Swapping side chains on a minibinder for a DUF6883 protein

The target is a bacterial DUF6883 domain-containing protein.

Target sequence: MNAEHAVIDPKKLAAYALDSTHPTGGHKARVFESALGYNPTNADVLAARIQEGVLSAPAKVLQANNYGQTMAVDMPILGVNGETAIVRTGWMYETDALVPRLTTIFVK

Starting minibinder: QKSELEKLLEKYGELEDDGLKKILKKYSKLSKKDQKKFLKKVEKIYKSAKKAGEEMFFSEAVYLVYYEMFQ

This is the structural model for those sequences.
């Protein structure tokens, strides 16, 4: 996986994965806050830690779909509260893409 | 025999990991009624995410329902 140039959008994290009011993402947002202290106000910190973690953690190739090749990277993430949890990050190489983009995150 | 949850995880090509193994074990100990409730909640979350254009893993929905029901 070309992890060095992996694409992470911190605003997508804040608007979905860390937004406790989101209809589907709200469940995981509450876990990110209670376990690690992440919320929309510090989404950039989480994005930076994921960017660093993807450099050193092994990627597992998952089943391809109509949009490309999916992968998962499980990584330890240090919370702003000092705790650590394993976070599963989902990635996509869209057809002909040279770099992966982050598709989903959740605390395991 | 494989449970319905295990069959679904295999269908979606999901990673085998210790967390999912723990969830499968707890699921297998539920009553048939509670197993059905678990799967309905997983389906609802996963289908809602797909309708919204979100790229949620099926196993992610499983973890979310697990946290709701057991945590």
């Amino acid at each position: 996986m070309n992890a060095e140039h992996a694409v992470i959008d911190p605003k997508k994290l804040a608007a979905y994965a860390l937004d406790s009011t989101h209809p589907t993402g709200g469940h995981k947002a509450r876990v990110f806050e209670s376990a690690l202290g992440y919320n929309p106000t510090n989404a950039d910190v989480l994005a930076a830690r994921i960017q660093e973690g993807v450099l050193s953690a092994p990627a597992k190739v998952l089943q391809a779909n109509n949009y490309g090749q999916t992968m998962a990277v499980d990584m330890p993430i240090l919370g702003v509260n000092g705790e650590t949890a394993i976070v599963r990050t989902g990635w996509m190489y869209e057809t002909d893409a040279l770099v992966p983009r982050l598709t989903t995150i959740f605390v395991k | 025999q494989k449970s319905e949850l295990e069959k679904l995880l295999e269908k979606y090509g999901e990673l085998e990991d210790d967390g999912l193994k723990k969830i499968l074990k707890k699921y297998s100990k539920l009553s048939k009624k509670d197993q059905k409730k678990f799967l309905k909640k997983v389906e609802k979350i996963y289908k809602s995410a797909k309708k919204a254009g979100e790229e949620m893993f099926f196993s992610e929905a499983v973890y979310l329902v697990y946290y709701e029901m057991f945590q």

The structures here are computed, not measured, so read every effect on binding as a prediction.

1. Q: What does swapping the binder's glutamate 60 to alanine do to the interaction? A: It is predicted to loosen it drastically. Glu60, on helix 4, forms a salt bridge with target Lys28, hydrogen-bonds to Thr104 and rests against Phe106. Alanine has neither the charge nor the reach, and the variant finds no reliable pose. Glu60 stays.

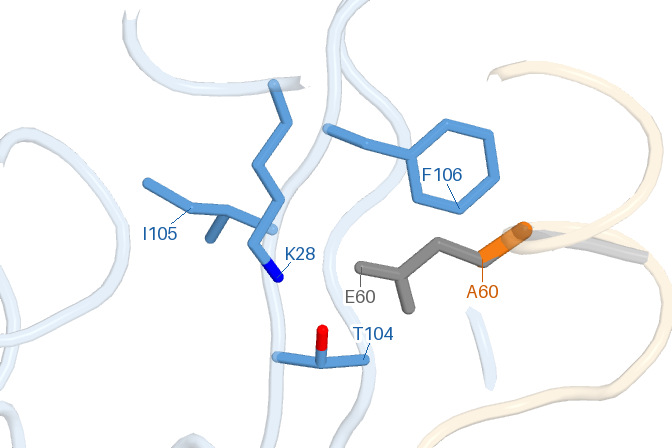
Glutamate 60 to alanine, overlaid on the earlier pose by target Lys28, Thr104 and Phe106, with the old side chain gray, the new one orange and target residues blue. Only one of the repeated predictions is pictured each time, with dashes for its possible hydrogen bonds; a bond that most other predictions lack is treated as absent in the text.

2. Q: Leucine 15 to phenylalanine would impair recognition of the target. True? A: Not true; predicted recognition stays about level. This loop residue touches target Lys60 and Leu62, and the ring adds Ala72 and Arg88 without evident benefit. Leu15 remains.

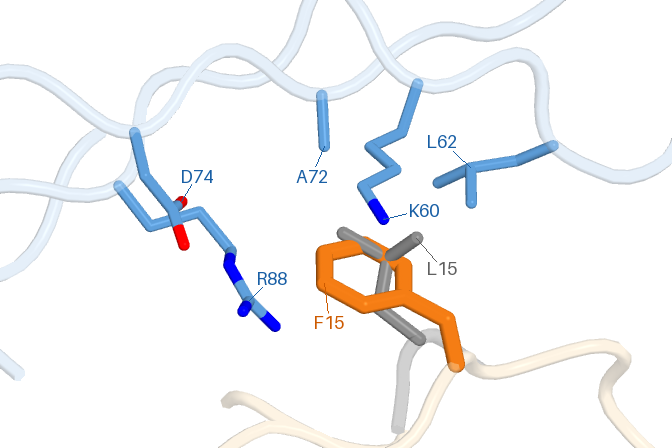
Leucine 15 to phenylalanine, with target Lys60, Leu62, Ala72 and Arg88.

3. Q: Does binding get worse or better with glutamate 54 to arginine plus serine 59 to aspartate? A: Much worse, most likely, as no convincing complex emerges. Loop residue Glu54 hydrogen-bonds to target Tyr16, His22 and Thr24, while Ser59 on helix 4 only grazes Arg88. Reversing the charge at 54 is a plausible cause, though the swaps are untested separately. Both are dropped.

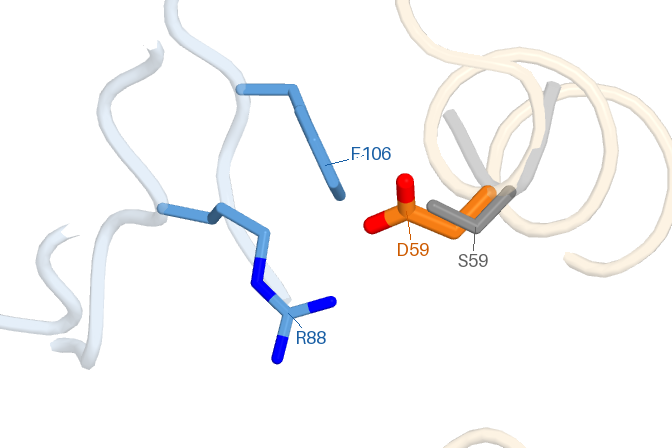
Serine 59 to aspartate, overlaid on the earlier pose near target Arg88 and Phe106.

4. Q: Does tyrosine 67 to histidine enhance binding? A: Yes, the prediction is that it does. The smaller ring, on helix 4, keeps tyrosine's contact with target Val31 and its hydrogen bond to the Val107 backbone, but loses the bond to Lys108. These contacts don't explain the gain. The variant becomes the running best.

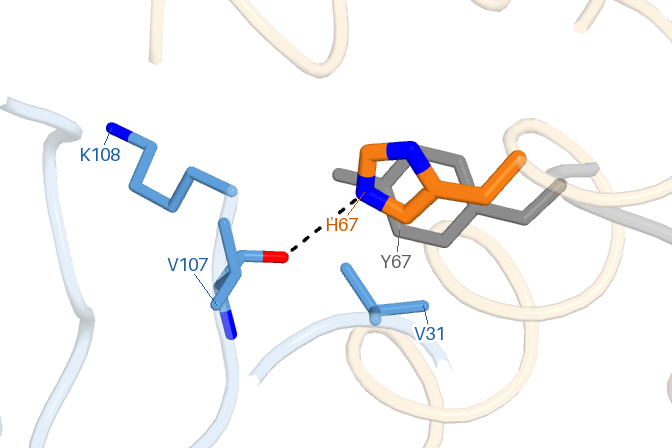
Tyrosine 67 to histidine, with target Val31, Val107 and Lys108.

5. Q: True or false: leucine 15 to glutamine with histidine 67 to leucine would favor binding. A: False; the pair is predicted to disfavor it strongly, leaving no dependable pose. Leu15 has no stable target contact in this model of the running best, so suspicion falls on position 67, where leucine cannot hydrogen-bond to target Val107. Neither swap is kept.

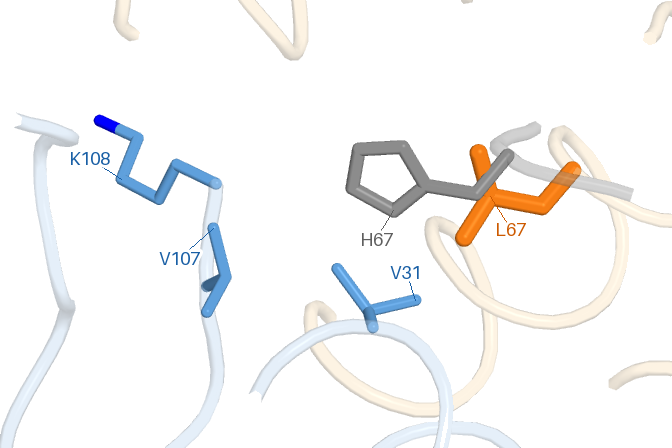
Histidine 67 to leucine, with target Val31, Val107 and Lys108.

6. Q: Relative to the running best, do glutamate 54 to lysine and glutamate 55 to arginine give a tighter or looser binder? A: Far looser, by prediction, with no settled pose. Glu54 hydrogen-bonds to target Tyr16 and Thr24, and its loop neighbor Glu55 pairs with Lys12 and Arg101. Two positive charges here probably meet repulsion. Both glutamates stay.

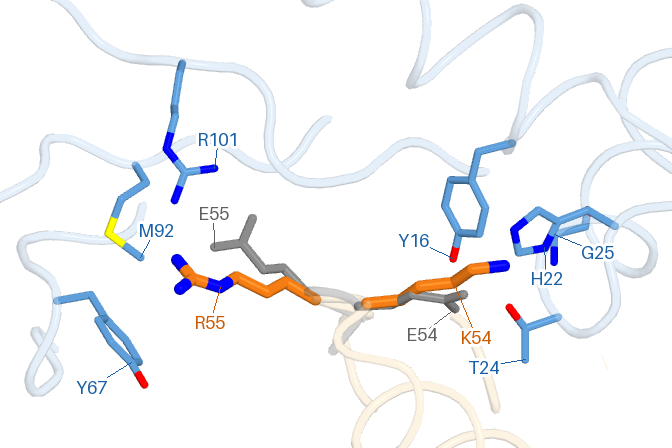
Glutamate 54 to lysine and glutamate 55 to arginine, overlaid on the earlier pose near target Tyr16, Thr24 and Arg101.

7. Q: What do glutamate 54 to asparagine and leucine 64 to valine do to the interaction? A: Nothing notable; the modelled interaction holds. Asn54 still bonds to target Thr24 and touches Tyr16, though it loses the hydrogen bond there. Val64, on helix 4, contacts target His27 and Lys28 as leucine does. Elsewhere, binder Glu68 gains a hydrogen bond to target His27, and binder Glu55 loses its bridge to target Lys12. The running best stands.

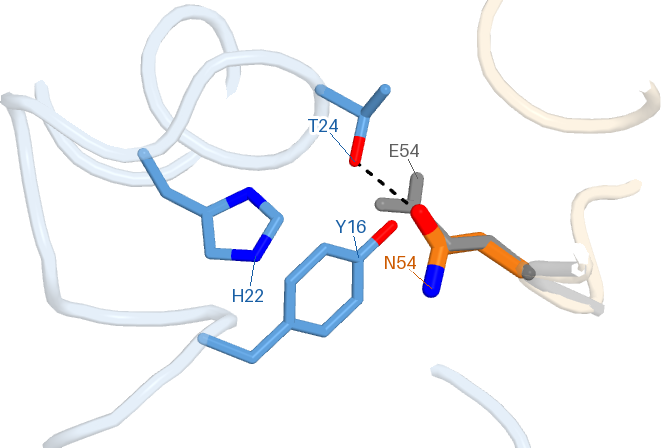
Glutamate 54 to asparagine, with target Tyr16, His22 and Thr24.

8. Q: Isoleucine 45 to leucine with phenylalanine 57 to tyrosine would impair recognition. True? A: True, recognition is predicted to suffer. Position 45, on helix 3, loses touch with target His27. In the loop, Tyr57 keeps target Leu62, Gly90 and Thr104 but gives up Arg88, adding hydrogen bonds to Thr103 and the Met71 and Trp91 backbone. Binder Leu64 also leaves target His27, and binder His67 loses its backbone bond. The losses apparently outweigh the new bonds, and both swaps are discarded.

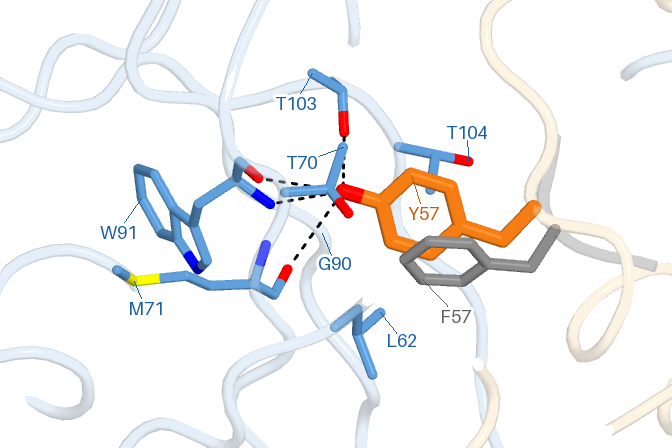
Phenylalanine 57 to tyrosine, with target Leu62, Met71, Trp91 and Thr103.

9. Q: Does binding get worse or better with glutamate 60 to aspartate? A: Much worse, most likely; the variant has no trustworthy pose. Aspartate keeps the charge but is one carbon shorter. Together with the alanine result, this suggests that engaging both target Lys28 and Thr104 takes glutamate's full length. Glu60 is retained.

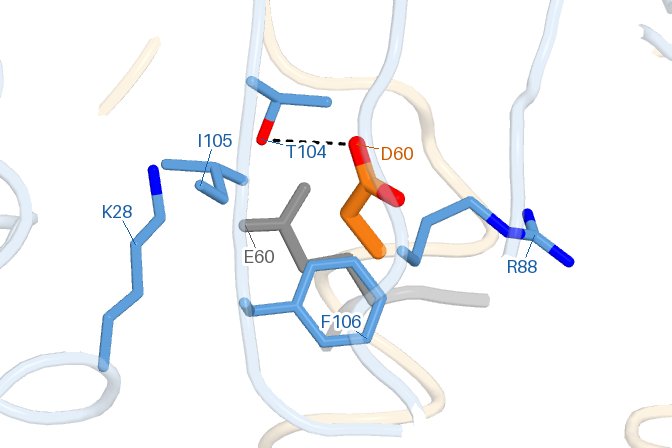
Glutamate 60 to aspartate, with target Lys28, Thr104 and Phe106.

10. Q: Does glutamate 55 to threonine enhance binding? A: No, it sharply reduces predicted binding. Threonine still touches target Thr103, but the salt bridges to Lys12 and Arg101 vanish. The charge pairing seems to be what counts, so Glu55 stays.

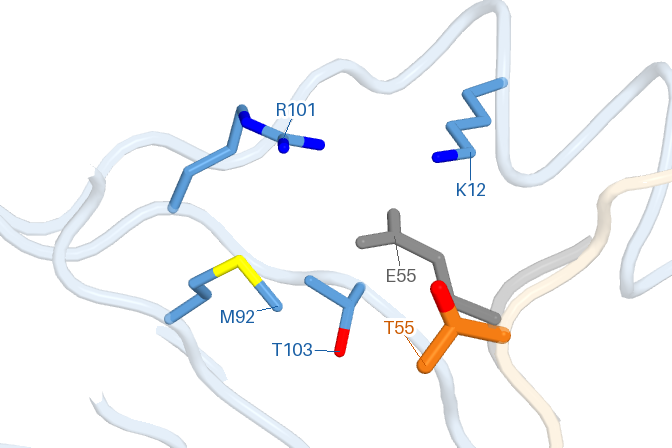
Glutamate 55 to threonine, with target Lys12, Arg101 and Thr103.

11. Q: True or false: tyrosine 63 to isoleucine with histidine 67 to aspartate would favor binding. A: False; predicted binding falls steeply, and no credible pose remains. Tyr63, on helix 4, lies against target Phe106 and Lys108, and His67 against Val31. Removing both rings probably strips away useful packing, though their shares are unknown. The pair is rejected.

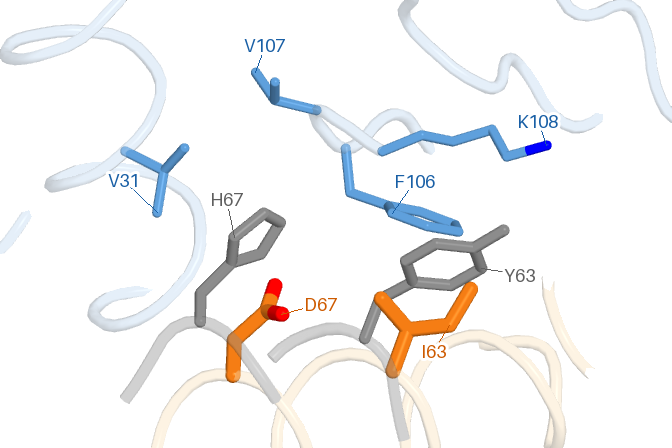
Tyrosine 63 to isoleucine and histidine 67 to aspartate, with target Val31, Phe106, Val107 and Lys108.

12. Q: Do glutamate 54 to lysine and leucine 64 to arginine give a tighter or looser binder? A: Far looser, in the model, and the binder docks differently. Lys54 loses glutamate's hydrogen bonds and merely brushes target Tyr16. Arg64 leaves target His27 and Lys28 and only skims Tyr16 and His22. Added positive charge probably suits this lysine-bearing surface poorly. Neither swap goes forward.

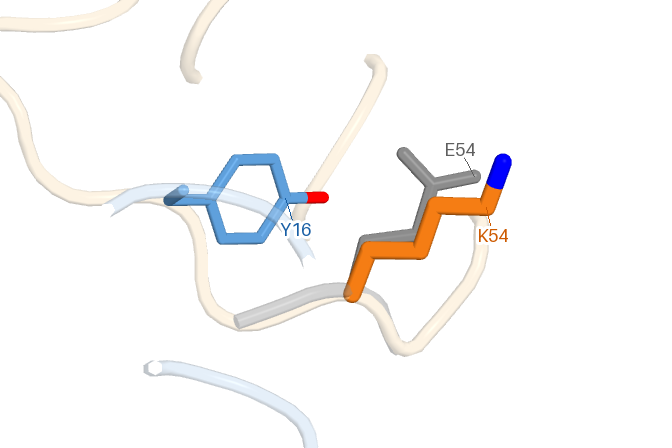
Glutamate 54 to lysine near target Tyr16, with the old binder overlaid on the new pose.

13. Q: What does leucine 64 to phenylalanine do to the interaction? A: It is predicted to loosen it. The ring keeps target His27 but loses Lys28. Since the valine variant holds both, this spot may prefer a compact aliphatic side chain. Leu64 remains.

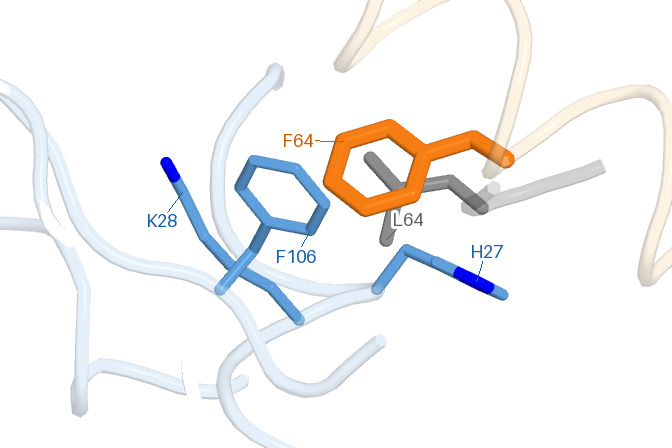
Leucine 64 to phenylalanine, with target His27, Lys28 and Phe106.

14. Q: Histidine 67 to phenylalanine would impair recognition. True? A: True, computed recognition declines. Phe67 leans on target Lys108, giving up Val31 and the hydrogen bond to Val107. Histidine and tyrosine both offer a polar group to that backbone, which suggests a ring alone is not enough. His67 stays.

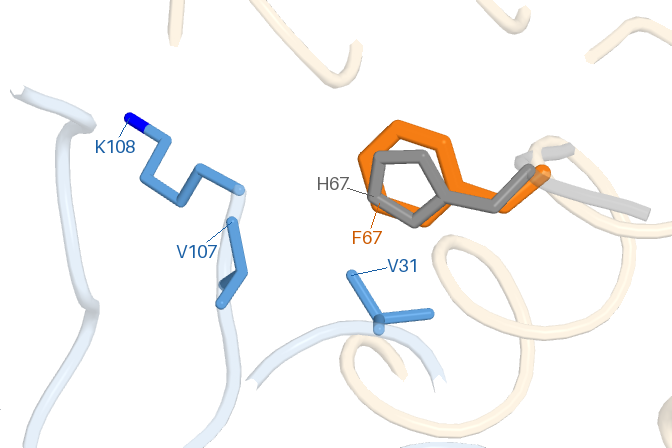
Histidine 67 to phenylalanine, with target Val31, Val107 and Lys108.

15. Q: Does binding get worse or better with phenylalanine 57 to arginine? A: Much worse, most likely. Of phenylalanine's target partners, Leu62, Arg88, Gly90 and Thr104, only Leu62 remains. Binder Glu55 also loses target Lys12 and Thr103. A flexible, positive chain seems a poor substitute for a flat ring beside target Arg88, and the swap is dropped.

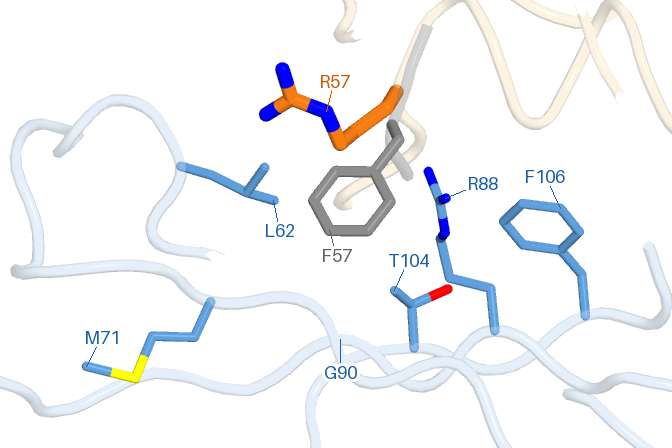
Phenylalanine 57 to arginine, with target Leu62, Arg88, Gly90 and Thr104.

16. Q: Does aspartate 17 to tyrosine enhance binding? A: No, predicted binding is about the same. Loop residue Asp17 pairs with target Arg88 but sits near the like-charged Asp74, whereas Tyr17 makes no lasting contact. Binder Glu16 picks up salt bridges to target Lys60 and Arg88, perhaps compensating, while binder Phe57 slips off Arg88. The running best is unchanged.

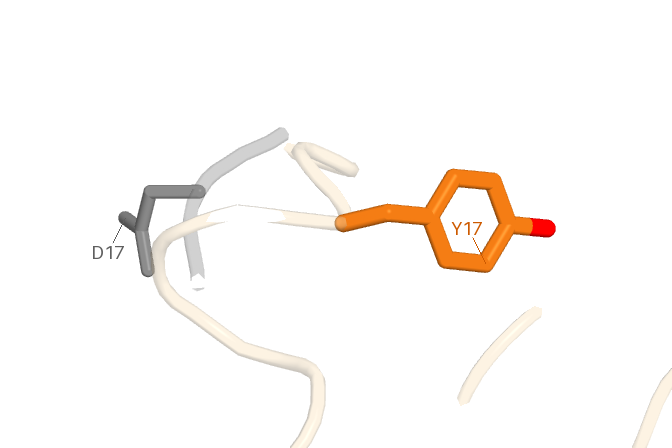
Aspartate 17 to tyrosine, with the old binder overlaid on the new pose and no target residue close enough to draw.

17. Q: True or false: phenylalanine 57 to tryptophan would favor binding. A: True, according to the prediction. Tryptophan keeps target Leu62, Arg88, Gly90 and Thr104 and adds Ala72. Glycine and alanine leave room on a strand surface, which the broader ring probably fills more completely. This is the new running best.

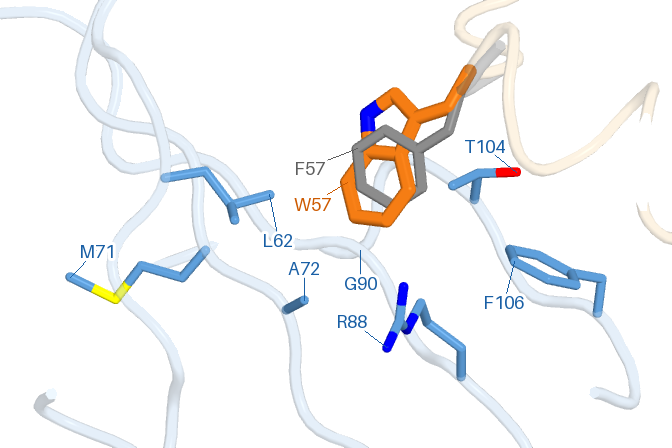
Phenylalanine 57 to tryptophan, with target Leu62, Ala72, Arg88, Gly90 and Thr104.

18. Q: Relative to the running best, do leucine 15 to glutamate and serine 59 to glutamate give a tighter or looser binder? A: Tighter, as modelled. Glu15 trades leucine's packing against target Lys60 and Leu62 for a salt bridge to Lys60. Where serine has no consistent contact, Glu59 pairs with target Arg88 and rests on Phe106. Both complement positive charges, though neither can be credited alone. Both are kept.

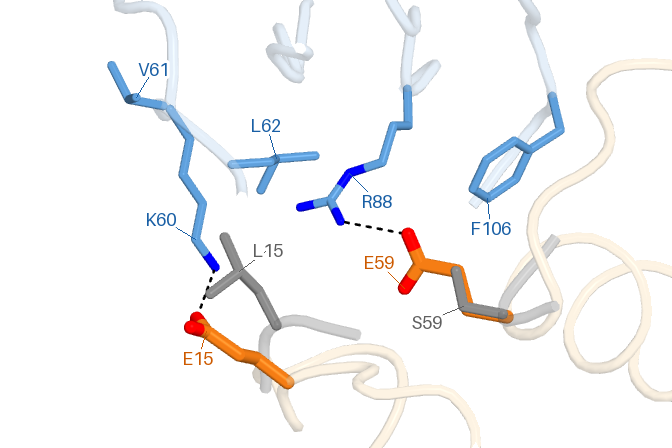
Leucine 15 to glutamate and serine 59 to glutamate, with target Lys60, Leu62, Arg88 and Phe106.

The best design overall carries Glu15, Trp57, Glu59 and His67. It has a confidently modelled interface and is predicted to bind far better than the start.

Final minibinder: QKSELEKLLEKYGEEEDDGLKKILKKYSKLSKKDQKKFLKKVEKIYKSAKKAGEEMWFEEAVYLVYHEMFQ

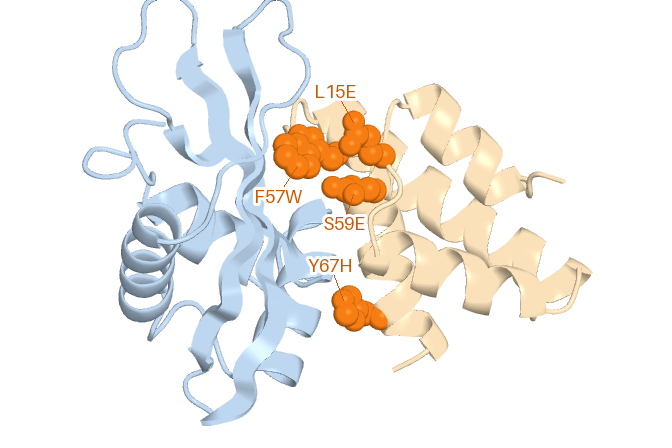
The whole final complex, target pale blue and binder pale orange, with side chains that differ from the start as orange spheres.

So what does this target want? The predictions favor acidic side chains facing its lysines and arginines. Binder Glu55, against target Lys12 and Arg101, and Glu60, against target Lys28 and Thr104, look essential, and Glu15 and Glu59 help as a pair. They also favor a broad aromatic at binder position 57, ideally tryptophan, and a hydrogen-bonding ring at 67, ideally histidine. Position 64 appears to suit a compact aliphatic residue, and 54 an acidic or neutral polar one. Tyr63 seems worth keeping, though it is never changed alone, while position 17 looks forgiving.

The predictions argue against shortening Glu60, neutralizing Glu55 or putting phenylalanine at 64 or 67. They also warn against new positive charge: every variant with lysine or arginine at binder position 54, 55, 57 or 64 fares far worse.